The target is a bacterial dinitrogenase iron-molybdenum cofactor biosynthesis domain-containing protein.

Target sequence: MKIAVPLFNERISPHFGRSSRVLVVEVEDGVISRRAVVNVGGEKPFVIARRLVELGVDRLLCGGIQACCKEWLFRQGVSVVDNQMGVADEVLCRMLEAQSERTEGR

Starting binder sequence: NYSEELLYLAYTLLFLYDMGPGMSKKSREIFLEEFDSVSKDEAFKRIKRLARKLIKDPDDEEVRKEAREVIDEVLNN

Structure prediction before any mutation:
Amino acid sequence: MKIAVPLFNERISPHFGRSSRVLVVEVEDGVISRRAVVNVGGEKPFVIARRLVELGVDRLLCGGIQACCKEWLFRQGVSVVDNQMGVADEVLCRMLEAQSERTEGR
Amino acid sequence: NYSEELLYLAYTLLFLYDMGPGMSKKSREIFLEEFDSVSKDEAFKRIKRLARKLIKDPDDEEVRKEAREVIDEVLNN
Repeated sequence: MKIAVPLFNERISPHFGRSSRVLVVEVEDGVISRRAVVNVGGEKPFVIARRLVELGVDRLLCGGIQACCKEWLFRQGVSVVDNQMGVADEVLCRMLEAQSERTEGR
Repeated sequence: NYSEELLYLAYTLLFLYDMGPGMSKKSREIFLEEFDSVSKDEAFKRIKRLARKLIKDPDDEEVRKEAREVIDEVLNN
């Protein structure tokens, strides 16, 4: 599974469409197997969204994202987890841990 | 540092300015909860005050005018 995280320094970017860097991780068996940073500085919001789809991103973990980009990404099969804040690695790890702990309901 | 945190807050305020009217109040409030634990510096207080007002009433024209001025000042310097 490939997860994209727009960055502001070490934090999740508060504004998807104004982000300059995106962390892309590959997750295998609940563990990060690869990571890379993609530069998207100066790109328009829809161009950023298109690049995520071209990169084969399955999930976007982000802060604020405009409704049109979120809807378009959803139509492309990208799961958008928005309104997240904090240190990117910490939020990502919490999400992955929560998934592995929820094998039988709540 | 100070300029990084101020830039971060300015981008957050810009998002609320741009997209706040299309969001639920609960979703807008998420963006302020972590800021309440941040510096009590006067520059930060101004941005936090504007963000709180835009969360309450995202269509307040006087608040939007001031918010745009602060956003432009911070992001263009």

All structures here are computed, and every effect on binding is a prediction drawn from them rather than a measurement.

The first mutant is Y11T+E29K. Binder Y11, in helix 1, packs against target F8 and R18, while E29, in helix 2, has no steady contact with the target. When introduced into this binder, the pair improves predicted binding, and the mutant becomes the parent sequence. T11 now rests on target P14, and K29 still makes no steady contact. Binder S27 gains a hydrogen bond to target N83, while binder L7 leaves target F8. A smaller residue at position 11 may let the helix settle differently, although neither mutation is tested alone.

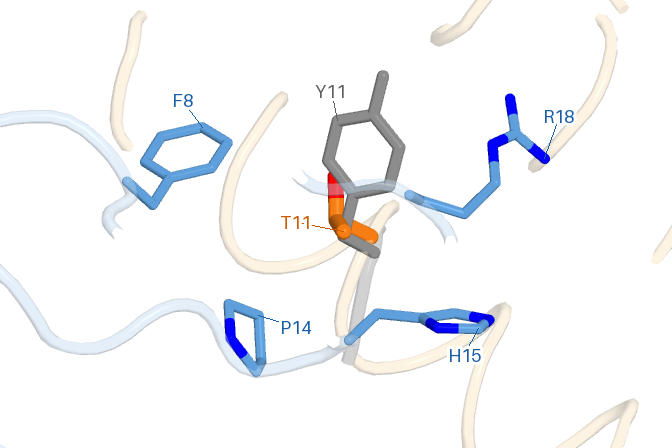
Y11T with target F8, P14, H15 and R18, showing the old side chain in gray, the new one in orange and target residues in blue. Each close-up shows one of several predicted models, with close polar atoms joined by dashes; the discussion ignores those that don't recur across predictions.

F15S replaces a helix 1 ring that lies against target H15, G64 and I65. Predicted binding goes up sharply, and the mutation joins the parent sequence. S15 keeps the H15 contact and forms a hydrogen bond to the backbone of target P14. Binder M19 extends its reach to target H15, G64 and I65, while binder F31 loses target G64. The serine probably supplies a well-placed hydroxyl and frees room for M19.

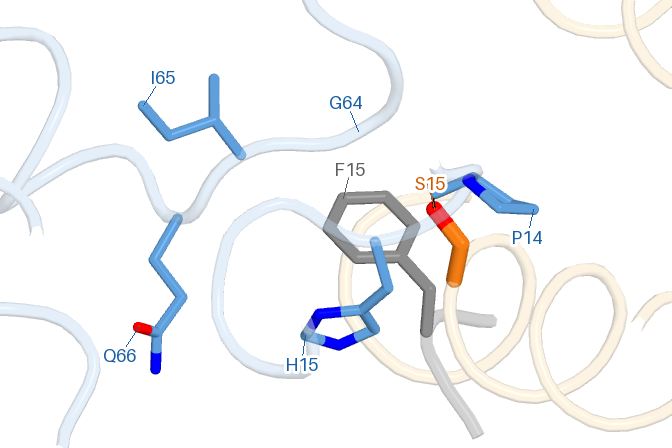
F15S with target P14, H15, G64, I65 and Q66.

I30K alters a helix 2 residue that packs against target M85. Per the model, it probably impairs recognition of the target, and it is not kept. K30 only grazes target N83 and Q84. A flexible, charged side chain is likely a poorer partner for methionine than the hydrophobic isoleucine.

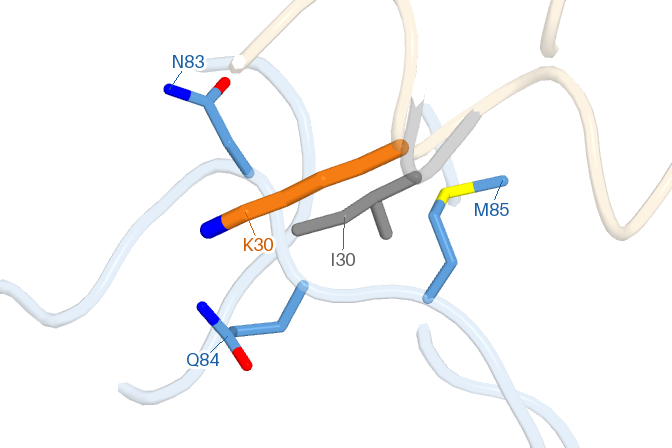
I30K with target N83, Q84 and M85.

The neighboring binder residue, F31, lies against target N83 and M85. When F31R is introduced into the parent sequence, modeled binding declines steeply. R31 forms a hydrogen bond to N83 and still meets M85, but binder M23 loses its contact with N83. The new bond apparently cannot make up for the lost aromatic packing.

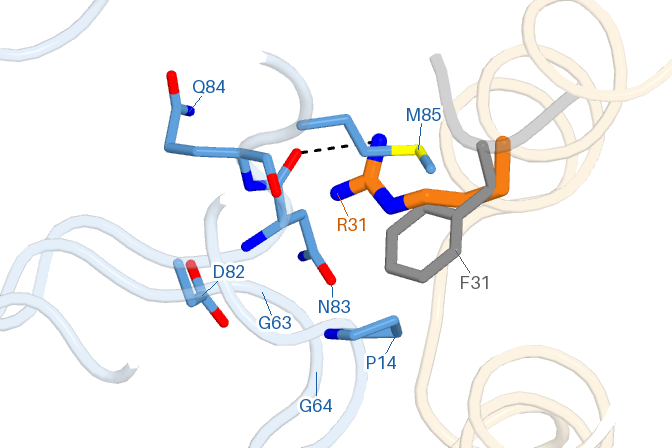
F31R with target P14, G63, G64, D82, N83, Q84 and M85.

Y8I+E34W changes both helices. Binder Y8 covers target F8, R11 and P14, and binder E34 forms a salt bridge with target R11 while touching M85. For predicted binding, the pair is harmful. I8 retains the tyrosine's partners, and W34 lies against R11 and M85 without a charge to offer the arginine. Loss of the salt bridge is a plausible cause, though the smaller residue at position 8 may contribute.

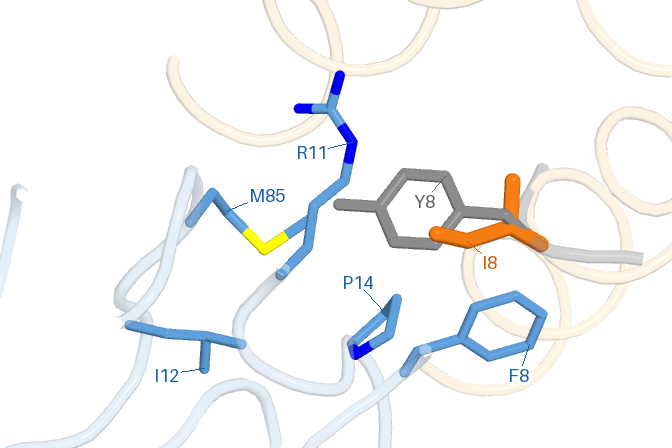
Y8I with target F8, R11, I12, P14 and M85.

S15A+I30K replaces the serine that bonds to the target P14 backbone and the isoleucine on target M85. In this binder, the pair is expected to impair binding. A15 touches P14 and H15 but has no hydroxyl, and K30 only brushes target N83, Q84 and M85. Binder M23 leaves N83, while binder N76 gains a hydrogen bond to target R18. Because I30K is unfavorable alone, the cost of the alanine is unclear.

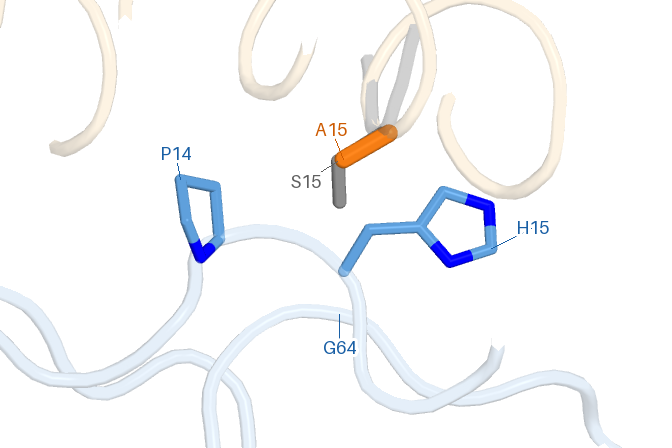
S15A with target P14, H15 and G64.

In E4I+D18S, both mutations fall in helix 1, where E4 lightly touches target F8 and N9 and D18 forms a hydrogen bond to target H15. Predicted binding goes down sharply. The mutant has no reliable bound arrangement, so its contacts cannot be read. Losing the aspartate's bond to the histidine is one possible cause.

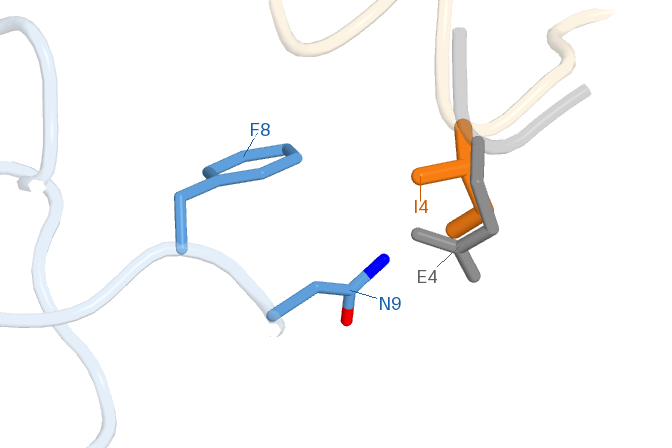
E4I with target F8 and N9.

S15A+M19Y changes the serine beside target P14 and H15, along with the helix 1 methionine that spans target H15, G64, I65 and Q66. Per the model, the pair probably weakens recognition. Y19 keeps the methionine's partners and adds hydrogen bonds to H15 and the target G17 backbone, and binder T11 gains target F8. However, A15 lacks the bond to P14, and binder M23 and I30 lose target N83 and M85, respectively. These losses may outweigh the gains.

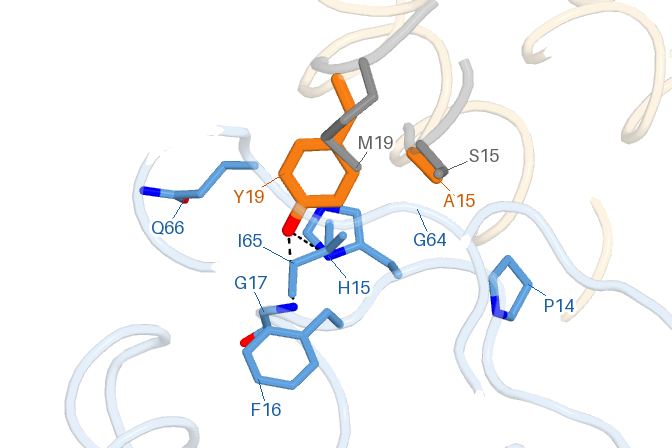
M19Y and S15A with target P14, H15, F16, G17, G64, I65 and Q66.

M19D+I30A substitutes the same methionine and the isoleucine that rests on target M85. With both in the parent sequence, computed binding declines markedly. D19 bonds to the target I65 backbone but gives up the methionine's packing, and A30 scarcely reaches M85. Binder S27 stops packing against target N83, while the binder L75 backbone gains a hydrogen bond to target R18. Stripping hydrophobic surface from both sites probably costs more than the new bonds return.

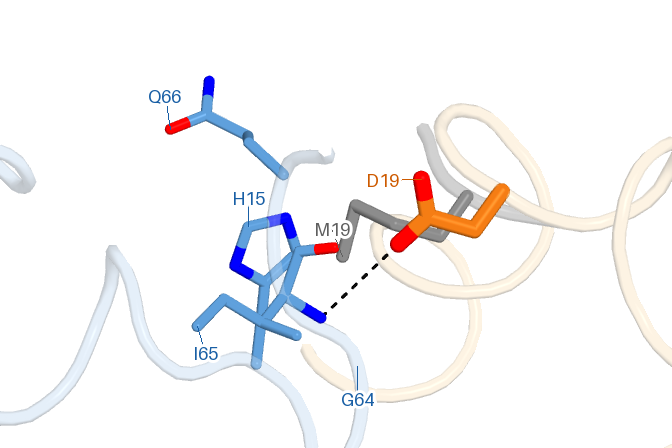
M19D with target H15, G64, I65 and Q66.

L75K lies in helix 4, where the leucine makes only glancing contact with target R18. For predicted binding, it is very harmful. The model cannot place the mutant on the target with confidence, and so light a contact does not explain the drop. The lysine might repel R18 or disturb the binder's own packing.

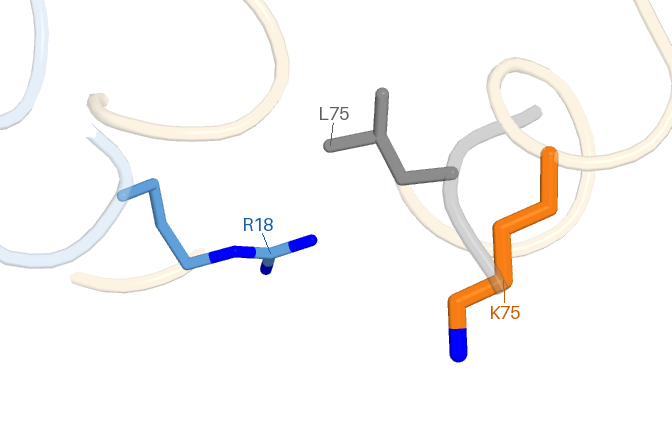
L75K, laid onto the parent's pose, with target R18.

T11Y+M19L restores the starting tyrosine in place of the threonine on target P14 and replaces the methionine across target H15, G64, I65 and Q66. When introduced into this binder, the pair greatly impairs modeled binding. Y11 contacts target F8, P14 and R18, while L19 keeps the methionine's partners except H15. The result fits a preference for a small residue at position 11, but the shorter reach of leucine could also be responsible.

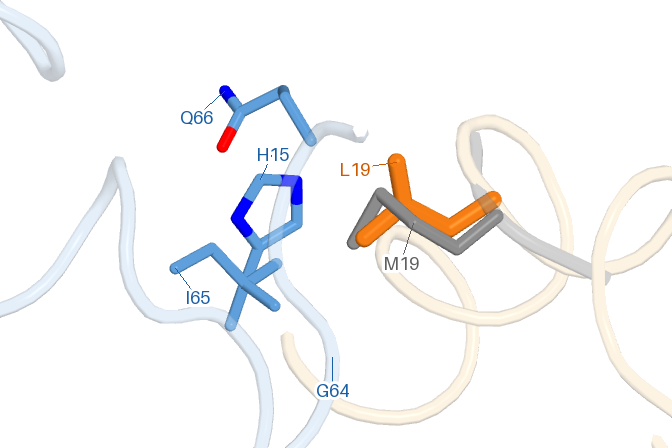
M19L with target H15, G64, I65 and Q66.

S15L+F31I exchanges the serine at target P14 and H15 and the phenylalanine at target N83 and M85. Predicted binding goes down by a wide margin. L15 meets only target G64, and I31 hardly reaches M85. Binder M23 and S27 no longer pack against N83, and binder I30 loses M85. Added bulk at position 15, loss of the ring at 31, or both may unseat helix 2.

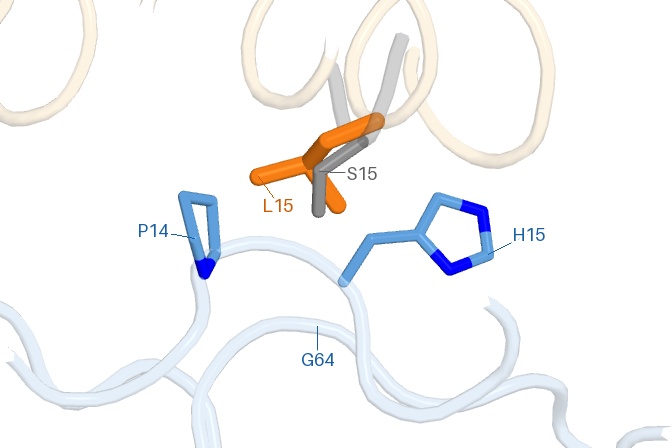
S15L with target P14, H15 and G64.

T11K+S15F changes two helix 1 residues that meet target P14, the threonine through packing and the serine through its hydrogen bond. Per the model, recognition probably suffers severely. No dependable complex emerges. Both mutations put large side chains where smaller ones have fared better, so crowding is a reasonable inference.

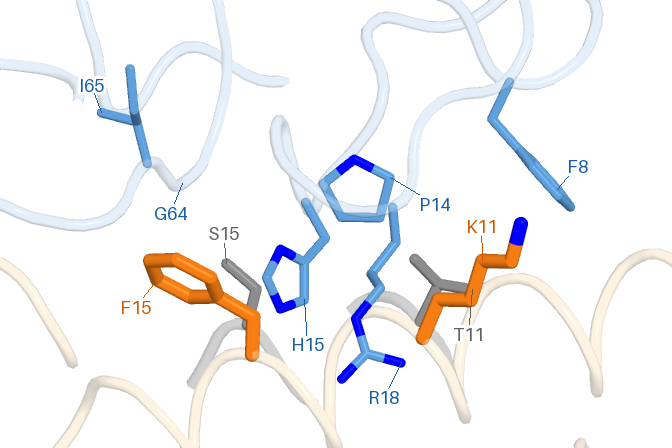
S15F and T11K with target F8, P14, H15, R18, G64 and I65.

F31N again replaces the binder ring that lies against target N83 and M85. When it enters the parent sequence, expected binding declines sharply. N31 makes only faint contact with M85. Binder M23 and S27 lose their packing on N83 and binder E34 loses M85, although binder D18 gains packing on target H15. Together with F31R, this suggests that the phenylalanine supports the surrounding helix 2 contacts.

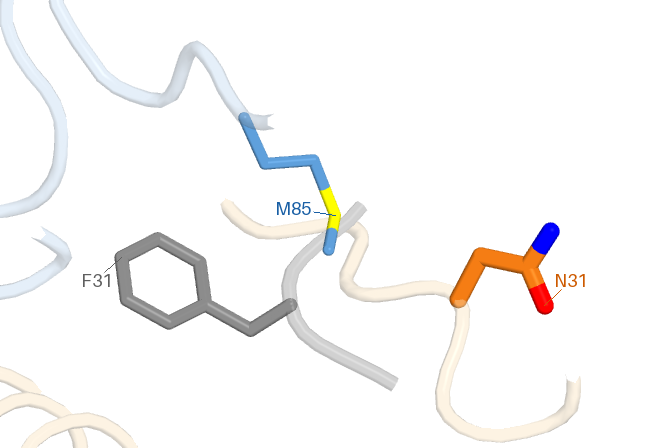
F31N with target M85, the old binder laid onto the new pose.

T12I+M19F alters helix 1, where T12 touches target P14 and M19 spans target H15, G64, I65 and Q66. For predicted binding, the pair is beneficial, and the mutant becomes the parent sequence. I12 keeps P14 and also reaches target M85, while F19 retains all the methionine's partners. Both may enlarge the buried hydrophobic surface, though their contributions cannot be separated.

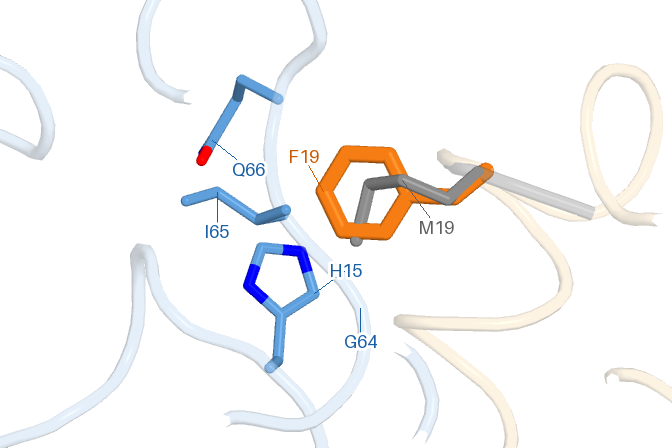
M19F with target H15, G64, I65 and Q66.

D18M+S27D replaces two hydrogen-bonding binder residues: D18 bonds to target H15, and S27, in helix 2, bonds to and packs against target N83. In this binder, the pair is predicted to impair binding. D27 preserves the serine's interactions, whereas M18 touches H15 without bonding to it. The missing bond is the more visible explanation, although the new charge at position 27 may also matter.

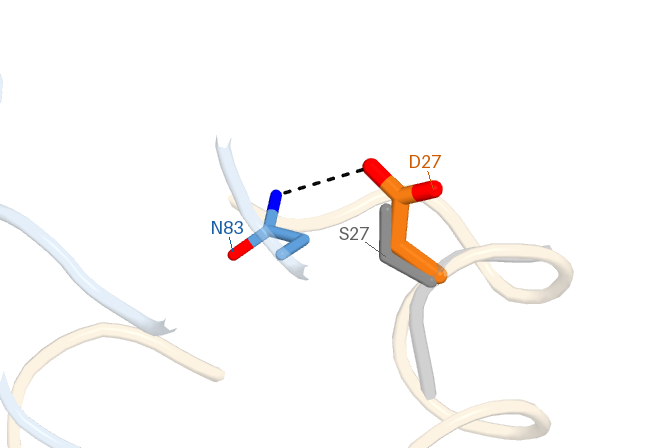
S27D with target N83.

L14M+E34V changes the helix 1 leucine against target H15 and R18 and the glutamate that pairs with target R11 and touches M85. Computed binding goes down. M14 keeps the leucine's partners, while V34 retains only M85. Binder E4 gains packing on target N9 but sits near the like-charged target E10. As with E34W, the lost salt bridge is a likely contributor.

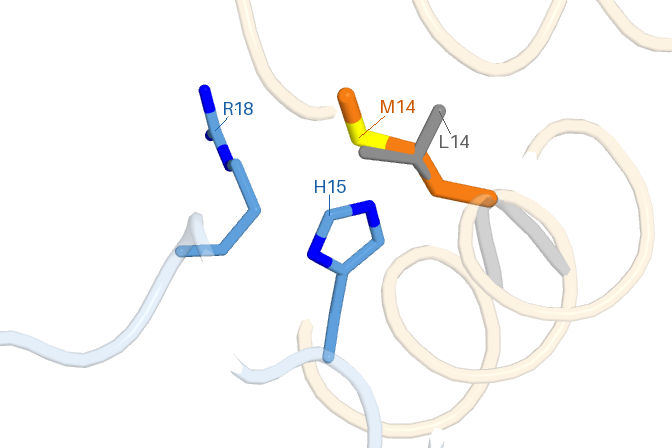
L14M, from L14M+E34V, with target H15 and R18.

E4V+L14M combines the same change at the leucine on target H15 and R18 with replacement of binder E4, which in this parent bonds to target N9. Per the model, the pair probably leaves recognition intact, and the parent sequence is retained. V4 only skims target F8 and N9, M14 keeps the leucine's partners, and the binder L75 backbone gains a hydrogen bond to target R18. This apparent tolerance points toward E34V and D18S as the costly mutations in L14M+E34V and E4I+D18S.

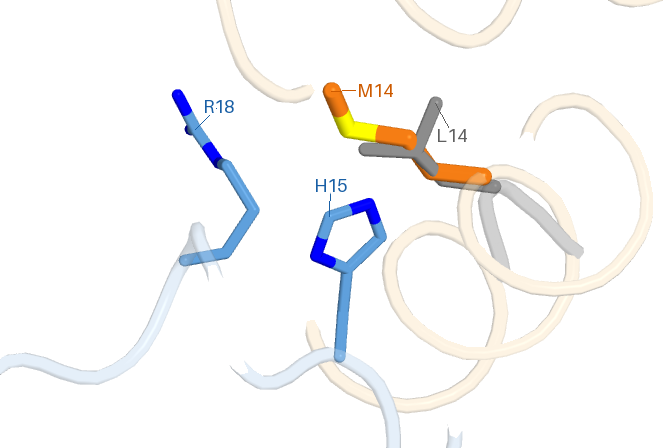
L14M, from E4V+L14M, with target H15 and R18.

D18P replaces the helix 1 aspartate that bonds to target H15. When it is introduced into the parent sequence, predicted binding declines steeply. The mutant's position on the target is uncertain. Proline cannot form the aspartate's bond and tends to distort helices, and either effect could account for the loss.

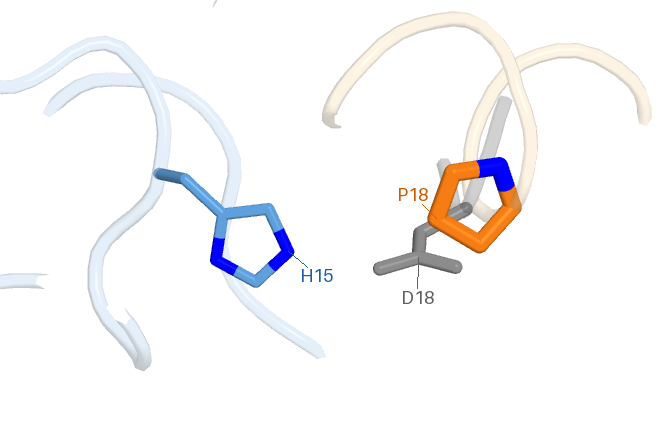
D18P with target H15.

The best design carries Y11T+T12I+F15S+M19F+E29K. Its interface is modeled with confidence, and its predicted binding is far better than that of the starting binder.

Final binder sequence: NYSEELLYLATILLSLYDFGPGMSKKSRKIFLEEFDSVSKDEAFKRIKRLARKLIKDPDDEEVRKEAREVIDEVLNN

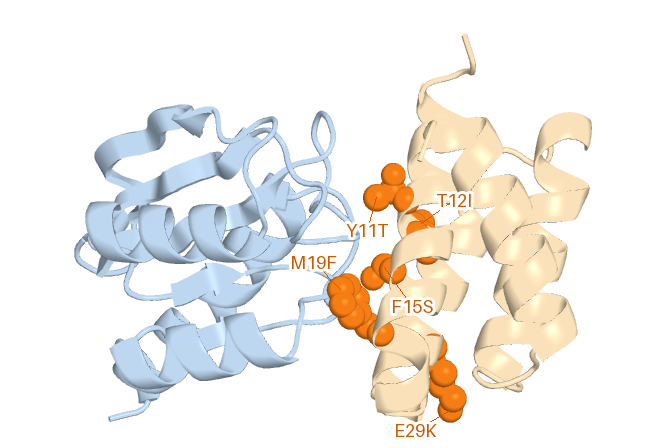
The final complex, with the target in pale blue, the binder in pale orange and the side chains that differ from the start as orange spheres.

Against this target's loops, the predictions favor small polar residues near target P14 and H15, flanked by hydrophobic packing. The clearest preference is serine at binder position 15, bonded to the P14 backbone. Evidence from paired mutations also favors threonine at 11, isoleucine at 12 against target P14 and M85, and phenylalanine at 19 across target H15, G64, I65 and Q66. In helix 2, I30 and especially F31 supply hydrophobic cover for target M85, with binder M23 and S27 meeting target N83.

The predictions also favor aspartate at binder position 18 for target H15 and glutamate at 34 for target R11, with Y8 retained over target F8, R11 and P14. Binder positions 4 and 14 appear more tolerant. They disfavor bulk at 11 or 15, proline at 18, lysine at 30 or 75, and polar replacements for F31. Extra hydrogen bonds are not expected to help when they come at the expense of hydrophobic packing.